Q: How does a small protein hold on to a surface that is greasy in one stretch and crowded with arginines and histidines in the next? Oily side chains suit the first, while the second calls for charge and hydrogen bonds. The target is an SGNH/GDSL hydrolase family protein, possibly just one domain of it, and the binder is a 71-residue minibinder.
Target: MKDTPPPVGAAFDYSNLSERPPGRVLELLRHRFSGVDRVESRIAVYASQWHEHNLGALAGTAPLWVALGDSITQGVGASSFARGWVMRAHQALDADHVPHRVLNLSVSGARTADVVAHQIPAMIELGVSPALVTVLIGSNDMLRHDHRASLSDHYGQLLHALPHGALVAMPVRTLGPLLTVKRQVEQAAAQGRVVVVPVRLGLRNHSEDHFHPNDLGHQSLADDFLGVLRTRLAVDAQA
Starting binder: DEARKYVDFATDLFQFFVENVDDDDDDDDDDGISHSDMPFFLADPFKQLSGDTEEDREAYAELVDRLREIM

Structure prediction before any mutation:
């Protein structure tokens, strides 16, 4: 028998916490708005919880779900780790007897370029094909003019780098720079490269920082992804 | 109600930008963030301000008017 390679978990050193220091504007916003401070204070806690969850996912045998994105995909804005949209969708699929092991590679503050440069390479380095890949990214790209100006180019790179059949979240209604991105995603979906997840978040779906989704917002995101997943699973079962 | 809270927050956020954010992008003390970025702190791409309710549409219209008056 060949020598057993070391466990993947022992070699996988991935941090869900950004190495980028907090910006001065965000620090001032936390000081000025207590709701911003309270929501932001949970980032490190949720990143630590995802790190531990990821170690379990690496050791498991269920089909692999890799979740890509930013603080929203970590569950920031939810009242607890279990109430973030990824955990909600995971629990719902488990209740439907379609279990996954979730490897969450999202990083709070991540922009589209960070998914391309860091998260997708980390996913590829695992050496296994995920059964499910989800991407929810773009909120942080909108916060600075130069990142908005580069958004379309970075989304093109993202769509090229994603595995076929990846689920890509896209708001039902889009304005400004994201309108071009929506067209890029829809074109990629028409070509069969990705699957669009239409998402809808209203004014009542945001936490006390008025930016991240609250518990109802995370449930809404989970439902949007589940709707697409259940349709895909029904079609696959008929084939 | 939630729409009113959002409009009040947005108004306070705009005043925060006026008071604390440098209008000069070339002086990156503010993380490269300028006054022109302020609306995008409110218009998260996954947020649908026009919503499905009359209250949401009224809140969005009021926000636009407040931003025009301040900018």

A: One caution first: the structures and the outcomes here are all computed by a structure prediction model, and nothing was measured at the bench. In the starting model, binder helix 1 lays Phe9, Leu13 and Phe16 on the target's Phe33, and Phe16 also reaches target Leu28 and Leu29. Helix 3 brings Phe40, Phe41 and Phe46 to further oily patches, while its Asp37 pairs with target Arg148. This is the first working design.

Q: Take G32L, in a loop, with F40L, on helix 3. Which better describes the predicted behaviour of this candidate: a stronger binder than the working design, or a weaker one?

A: A weaker one, by prediction, so the working design stays. Binder Phe40 packs on target Met142, Arg148 and Pro177; Leu40 only grazes Arg148. Leu32 gains packing on target Gly109, but the pose shifts and Asp31 loses a backbone hydrogen bond to target Arg144. Leucine's smaller, non-aromatic side chain may cover too little, though the two mutations can't be separated.

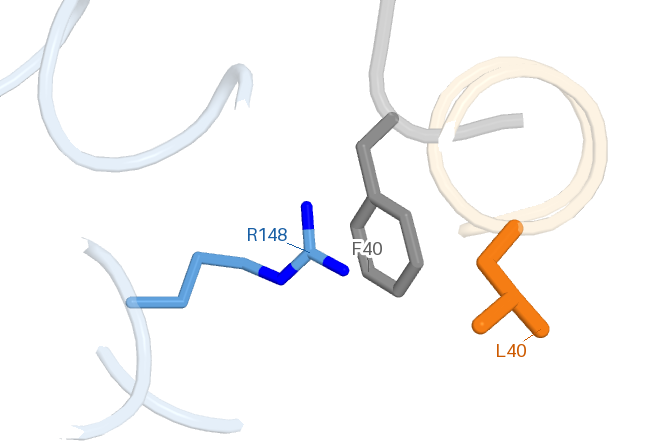
F40L near target Arg148, with the old binder laid onto the new pose; old side chain gray, new one orange, target residues blue. Throughout, dashed lines are the polar contacts of just the one model drawn; the text goes by what most predictions agree on, which may be fewer bonds.

Q: Say whether D12F on helix 1, together with F46Y on helix 3, raises predicted binding.

A: It doesn't; predicted binding falls sharply, and the candidate is dropped. The model no longer places the binder with confidence, so there are no new contacts to read. Before, Asp12 sat against target Phe33, and Phe46 packed on target Leu136, Pro171 and Val199. Tyrosine's hydroxyl may be unwelcome in that oily setting, but D12F could equally be to blame.

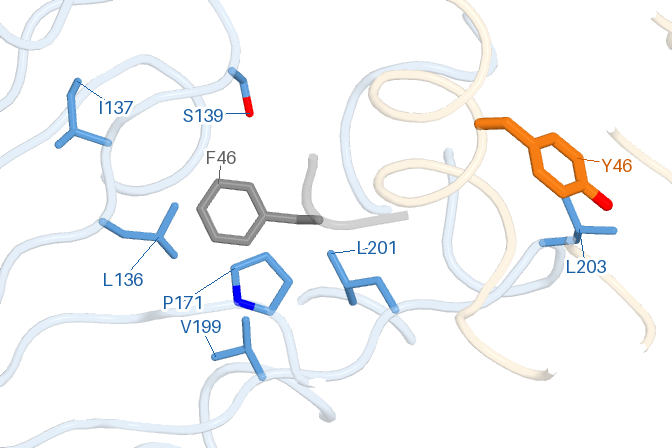
F46Y laid onto the earlier design's pose, near target Leu136, Pro171 and Val199.

Q: How is the predicted favourability of binding affected by K5Q and Y6Q on helix 1 plus D37L on helix 3?

A: It goes down, by a large margin, and the working design is unchanged. No trustworthy pose emerges. Binder Asp37 had a salt bridge with target Arg148 and a side-chain hydrogen bond to the backbone of His145; Tyr6 packed on target Leu203 and His210, and Lys5 lightly touched His210. Leucine can't carry Asp37's charge, a plausible part of the loss, but the three mutations come as a set.

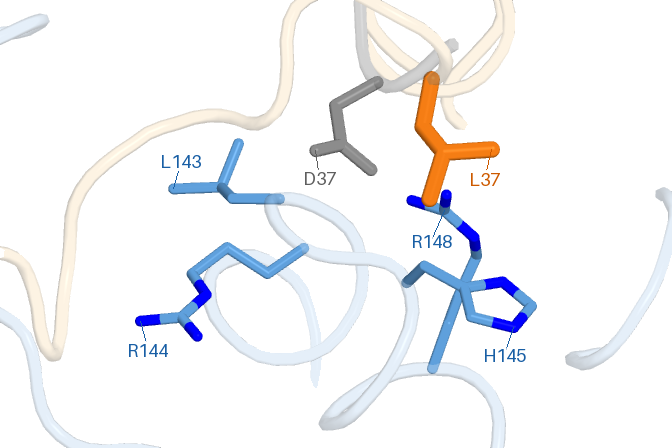
D37L near target Leu143, Arg144, His145 and Arg148.

Q: Evaluate the effect of F40V, alone on helix 3, on the predicted affinity for the target.

A: Predicted affinity decreases greatly, so F40V isn't kept. Phe40's packing on target Met142, Arg148 and Pro177 is what was at stake, and the model can't settle on a reliable placement without it. Here the mutation stands alone, so the loss belongs to it. Valine is smaller and has no ring, which probably leaves this patch poorly covered.

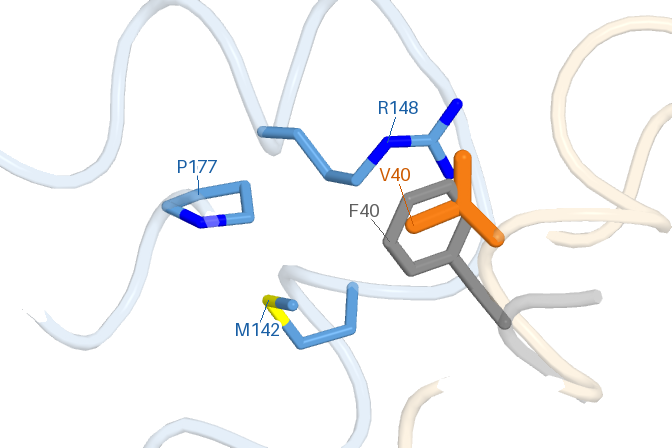
F40V laid onto the earlier design's pose, near target Met142, Arg148 and Pro177.

Q: Which better describes the K5M and Y6L candidate, with both mutations on helix 1: predicted stronger than the working design, or weaker?

A: Much weaker, according to the prediction, and it goes no further. The binding pose becomes uncertain. Tyr6 had packed on target Leu203 and His210, while Lys5 made only slight contact with His210. Leucine is oily but lacks tyrosine's ring and hydroxyl, so it may be a poor substitute; the share due to K5M is unknown.

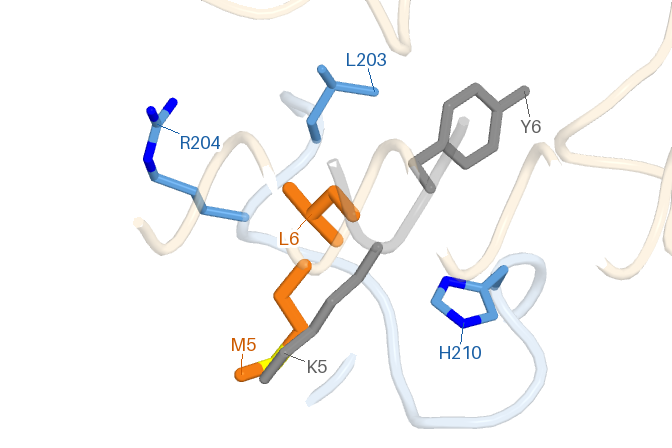
Y6L and K5M laid onto the earlier design's pose, near target Leu203, Arg204 and His210.

Q: Say whether F16N, on helix 1, with D29H, in a loop, raises predicted binding.

A: It doesn't; it lowers it severely in the model, and the working design stands. The interface can no longer be modelled dependably. Phe16 had packed on target Leu28, Leu29, Arg32 and Phe33, and Asp29 had offered a backbone hydrogen bond to target Arg24. Asparagine's polar amide is probably a bad match for those leucines, though D29H may contribute.

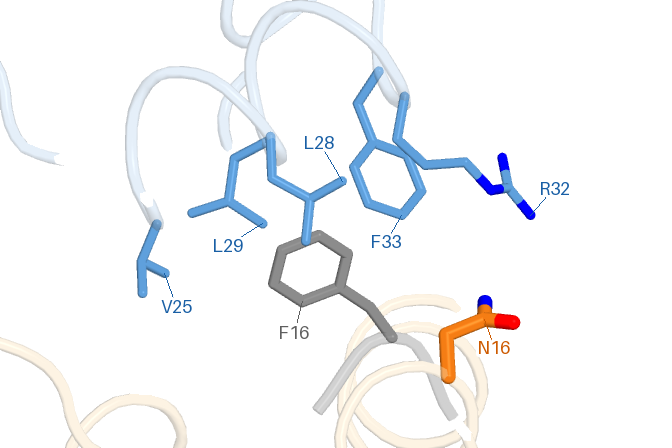
F16N near target Val25, Leu28, Leu29, Arg32 and Phe33.

Q: How do F16V on helix 1 and D44F and L49H on helix 3 together affect the predicted favourability of binding?

A: It goes down, so the trio is set aside. Val16 keeps target Arg32 and Phe33 but gives up Leu28 and Leu29. Phe44 merely brushes target Ser139, where Asp44 had a hydrogen bond, and His49 packs on target Gly202 instead of Leu203. The pose also shifts, costing Asp31 its contacts with Arg24. Phenylalanine's side chain can't replace aspartate's hydrogen bond, one likely cost among several.

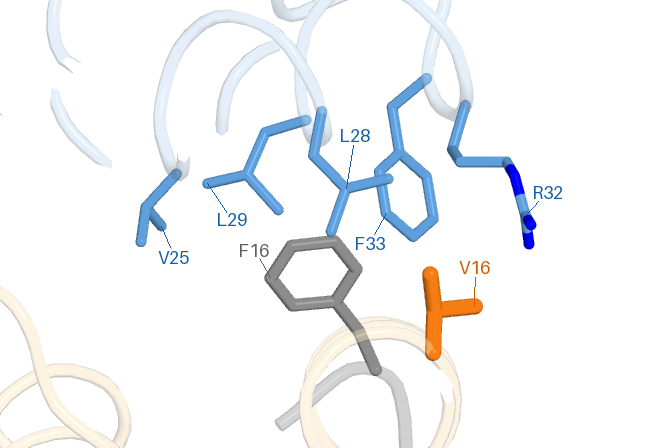
F16V near target Val25, Leu28, Leu29, Arg32 and Phe33.

Q: Evaluate the effect of F9N, a single mutation on helix 1, on predicted affinity.

A: Predicted affinity drops steeply, and Phe9 is retained. It packs on target Phe33 and His210, two ring-bearing residues; with asparagine the model finds no secure pose. Asparagine is small and polar, so it presumably can't replace that oily, aromatic contact. No other mutation shares the blame.

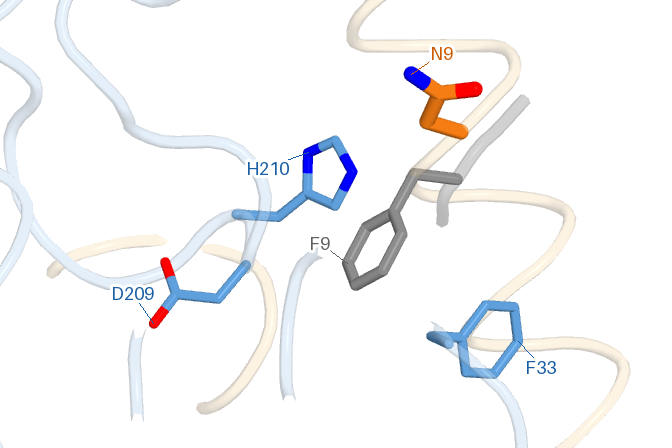
F9N near target Phe33, Asp209 and His210.

Q: Is the R68K candidate, changed only on helix 4, predicted to be stronger than the working design, weaker, or equivalent?

A: Equivalent, as far as the prediction can tell, so the working design is left as it is. Neither Arg68 nor Lys68 has a steady contact with the target, and both are positively charged, which fits a flat result. The model also loses a salt bridge between binder Glu55 and target Arg204; the contacts don't show why that costs nothing.

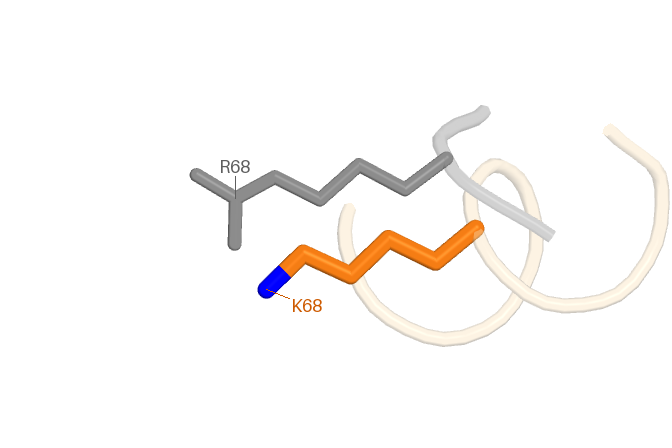
R68K, with no target residue close enough to be drawn.

Q: Do E2K on helix 1, V21S in a loop and F40Q on helix 3 raise predicted binding as a group?

A: They don't; the model has binding much reduced, and none is adopted. Confidence in the pose is lost. Glu2 had packed on target Arg204, Val21 had skimmed target Val25, and Phe40 had covered Met142, Arg148 and Pro177. Lysine puts a positive charge where the target is already positive, a possible source of repulsion, but the group can't be untangled.

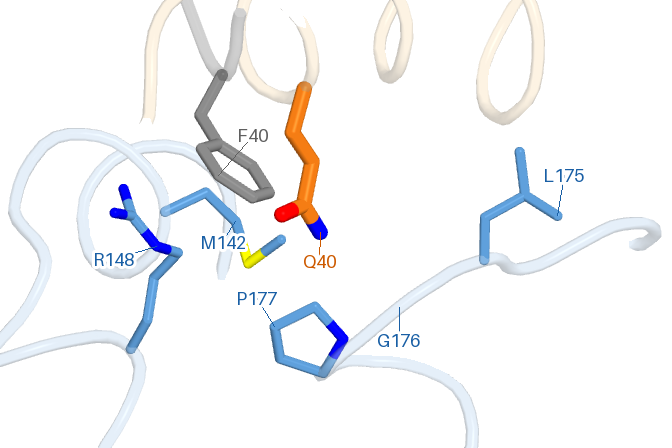
F40Q laid onto the earlier design's pose, near target Met142, Arg148 and Pro177.

Q: What does K47Y, on its own in helix 3, do to the predicted favourability of binding?

A: It goes down, and Lys47 stays. That lysine packs on target His206, and its side chain hydrogen-bonds to the backbone of His210. With tyrosine, the model offers no pose worth reading closely. Tyrosine lacks lysine's long, charged chain, which may be why it fails to stand in.

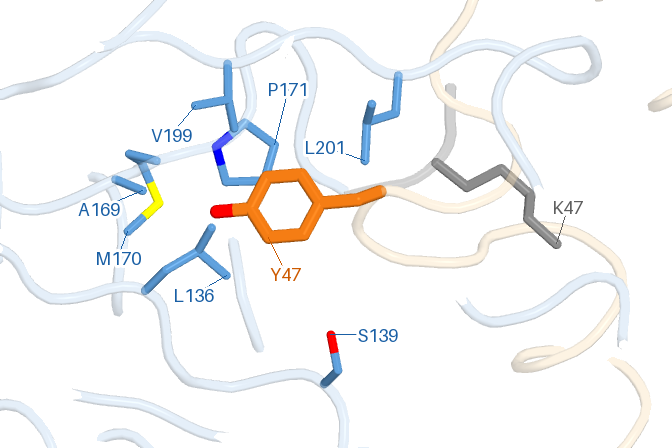
K47Y laid onto the earlier design's pose, near target Leu136, Pro171, Val199 and Leu201.

Q: Evaluate the effect of F40M with K47L, both on helix 3, on predicted affinity.

A: Predicted affinity decreases, so neither is carried forward. Met40 keeps target Arg148 but not Met142 or Pro177. Leu47 packs on target Leu201, and its plain hydrocarbon side chain can't make lysine's hydrogen bond, a probable cost. The pose shifts, and new packing by binder Leu13 and Phe17 on target Leu29 doesn't make up the difference.

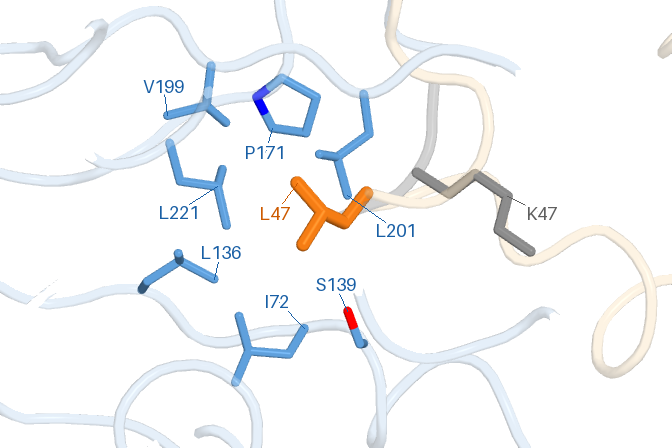
K47L near target Leu136, Pro171, Val199 and Leu201, with the old binder laid onto the new pose.

Q: Is the S50A candidate, a single change in the loop after helix 3, predicted to be a stronger binder or a weaker one?

A: A stronger one, by prediction, and it becomes the working design. Ser50 barely met target Arg173; Ala50 packs on target Leu203 and makes a backbone hydrogen bond to Arg173. Alanine's oily methyl probably suits Leu203 better than a hydroxyl. The pose shifts too: Leu13 reaches target Leu29 and Phe17 reaches Val25, while Tyr6 loses Leu203.

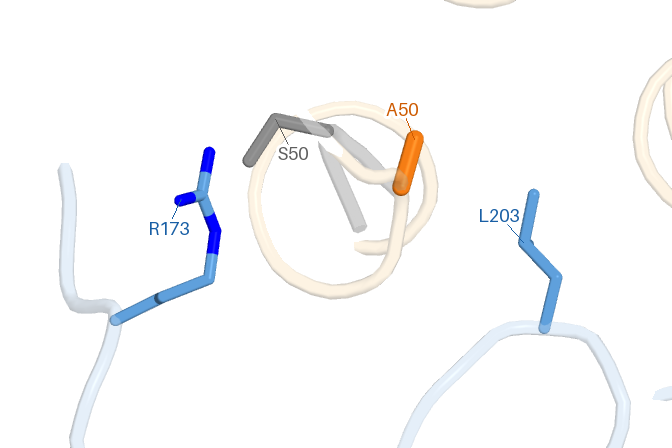
S50A near target Arg173 and Leu203.

Q: Onto that design go F16V on helix 1 and F40Y and P45H on helix 3. Do they raise predicted binding?

A: They do, and all three are carried forward with S50A. Val16 packs on target Leu28, Arg32 and Phe33, giving up Leu29. Tyr40 keeps Phe40's packing on Arg148. Pro45 had no steady contact, whereas His45's side chain hydrogen-bonds to the backbone of target His210. That new polar contact may help, but the credit can't be divided.

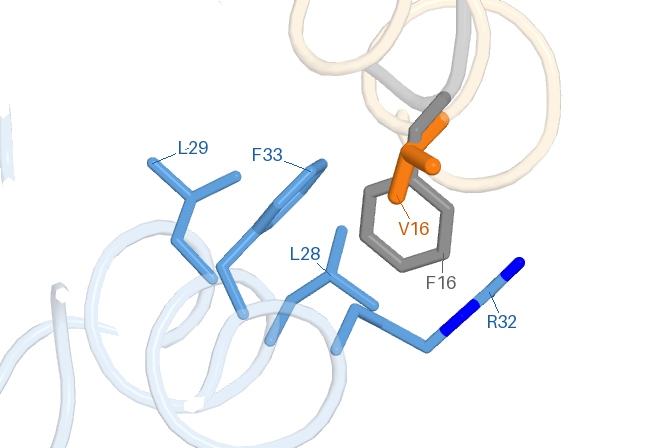
F16V near target Leu28, Leu29, Arg32 and Phe33.

Q: How is the predicted favourability of binding affected by adding F17L on helix 1 and L49H on helix 3?

A: It goes up, and both join the working design. Leu17 keeps target Val25 and adds Leu29, an oily match that may contribute. His49 repeats Leu49's contacts with target Leu201, Gly202, Leu203 and His206, so they don't explain any benefit from that mutation. Asp29 gains hydrogen bonds to Arg24 and Arg144, while Tyr40 loses Arg148.

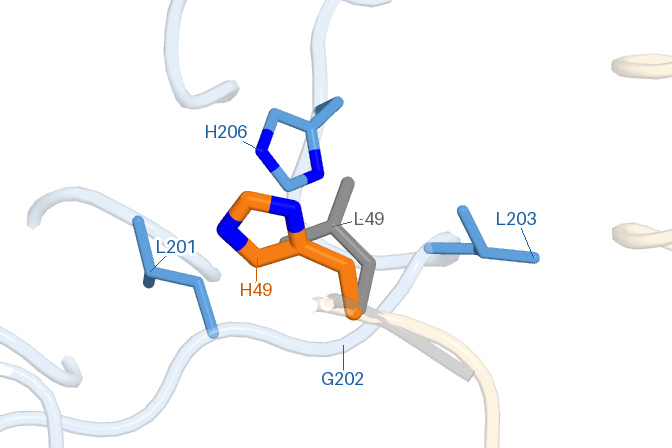
L49H near target Leu201, Gly202, Leu203 and His206.

Q: Which design finishes best overall?

A: This last one, carrying F16V, F17L, F40Y, P45H, L49H and S50A, with a large predicted gain over the start.
Final binder: DEARKYVDFATDLFQVLVENVDDDDDDDDDDGISHSDMPYFLADHFKQHAGDTEEDREAYAELVDRLREIM

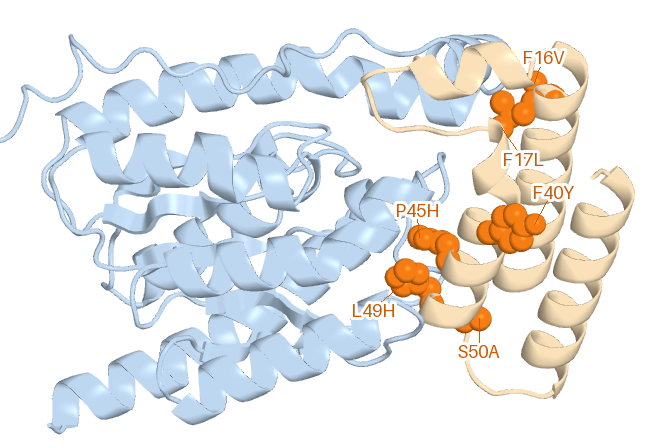
The whole final complex, target pale blue and binder pale orange, with the side chains that differ from the start as orange spheres.

Q: So what does this target want from a binder?

A: The predictions favor an oily face on helix 1. Phe9 should stay aromatic against target Phe33 and His210; asparagine there fails by itself. Position 16 wants an oily side chain: valine appears in both a losing and a winning set, so its value depends on context, and asparagine appears only in a heavy loss. Leucine at 17 sits well by Val25 and Leu29. Tyr6 is best kept, though its replacements were never tested alone.

On helix 3, an aromatic at 40 looks safest. Valine fails alone, and leucine, methionine and glutamine appear only in losing sets, yet the final Tyr40 has no steady contact, so its role is unsettled. Keep Asp37 for target His145 and Arg148, and Lys47, whose replacements both fared worse. Histidine at 45 offers a hydrogen bond to His210's backbone; histidine at 49 has a mixed record. Small, oily alanine at 50 is the one gain isolated to a single mutation.

Acids facing the target's arginines also look sensible: in the final model, Asp25 pairs with Arg24 and Asp52 with Arg173, though neither was varied. What to avoid is polar groups against the oily patch and, more tentatively, added positive charge beside Arg204.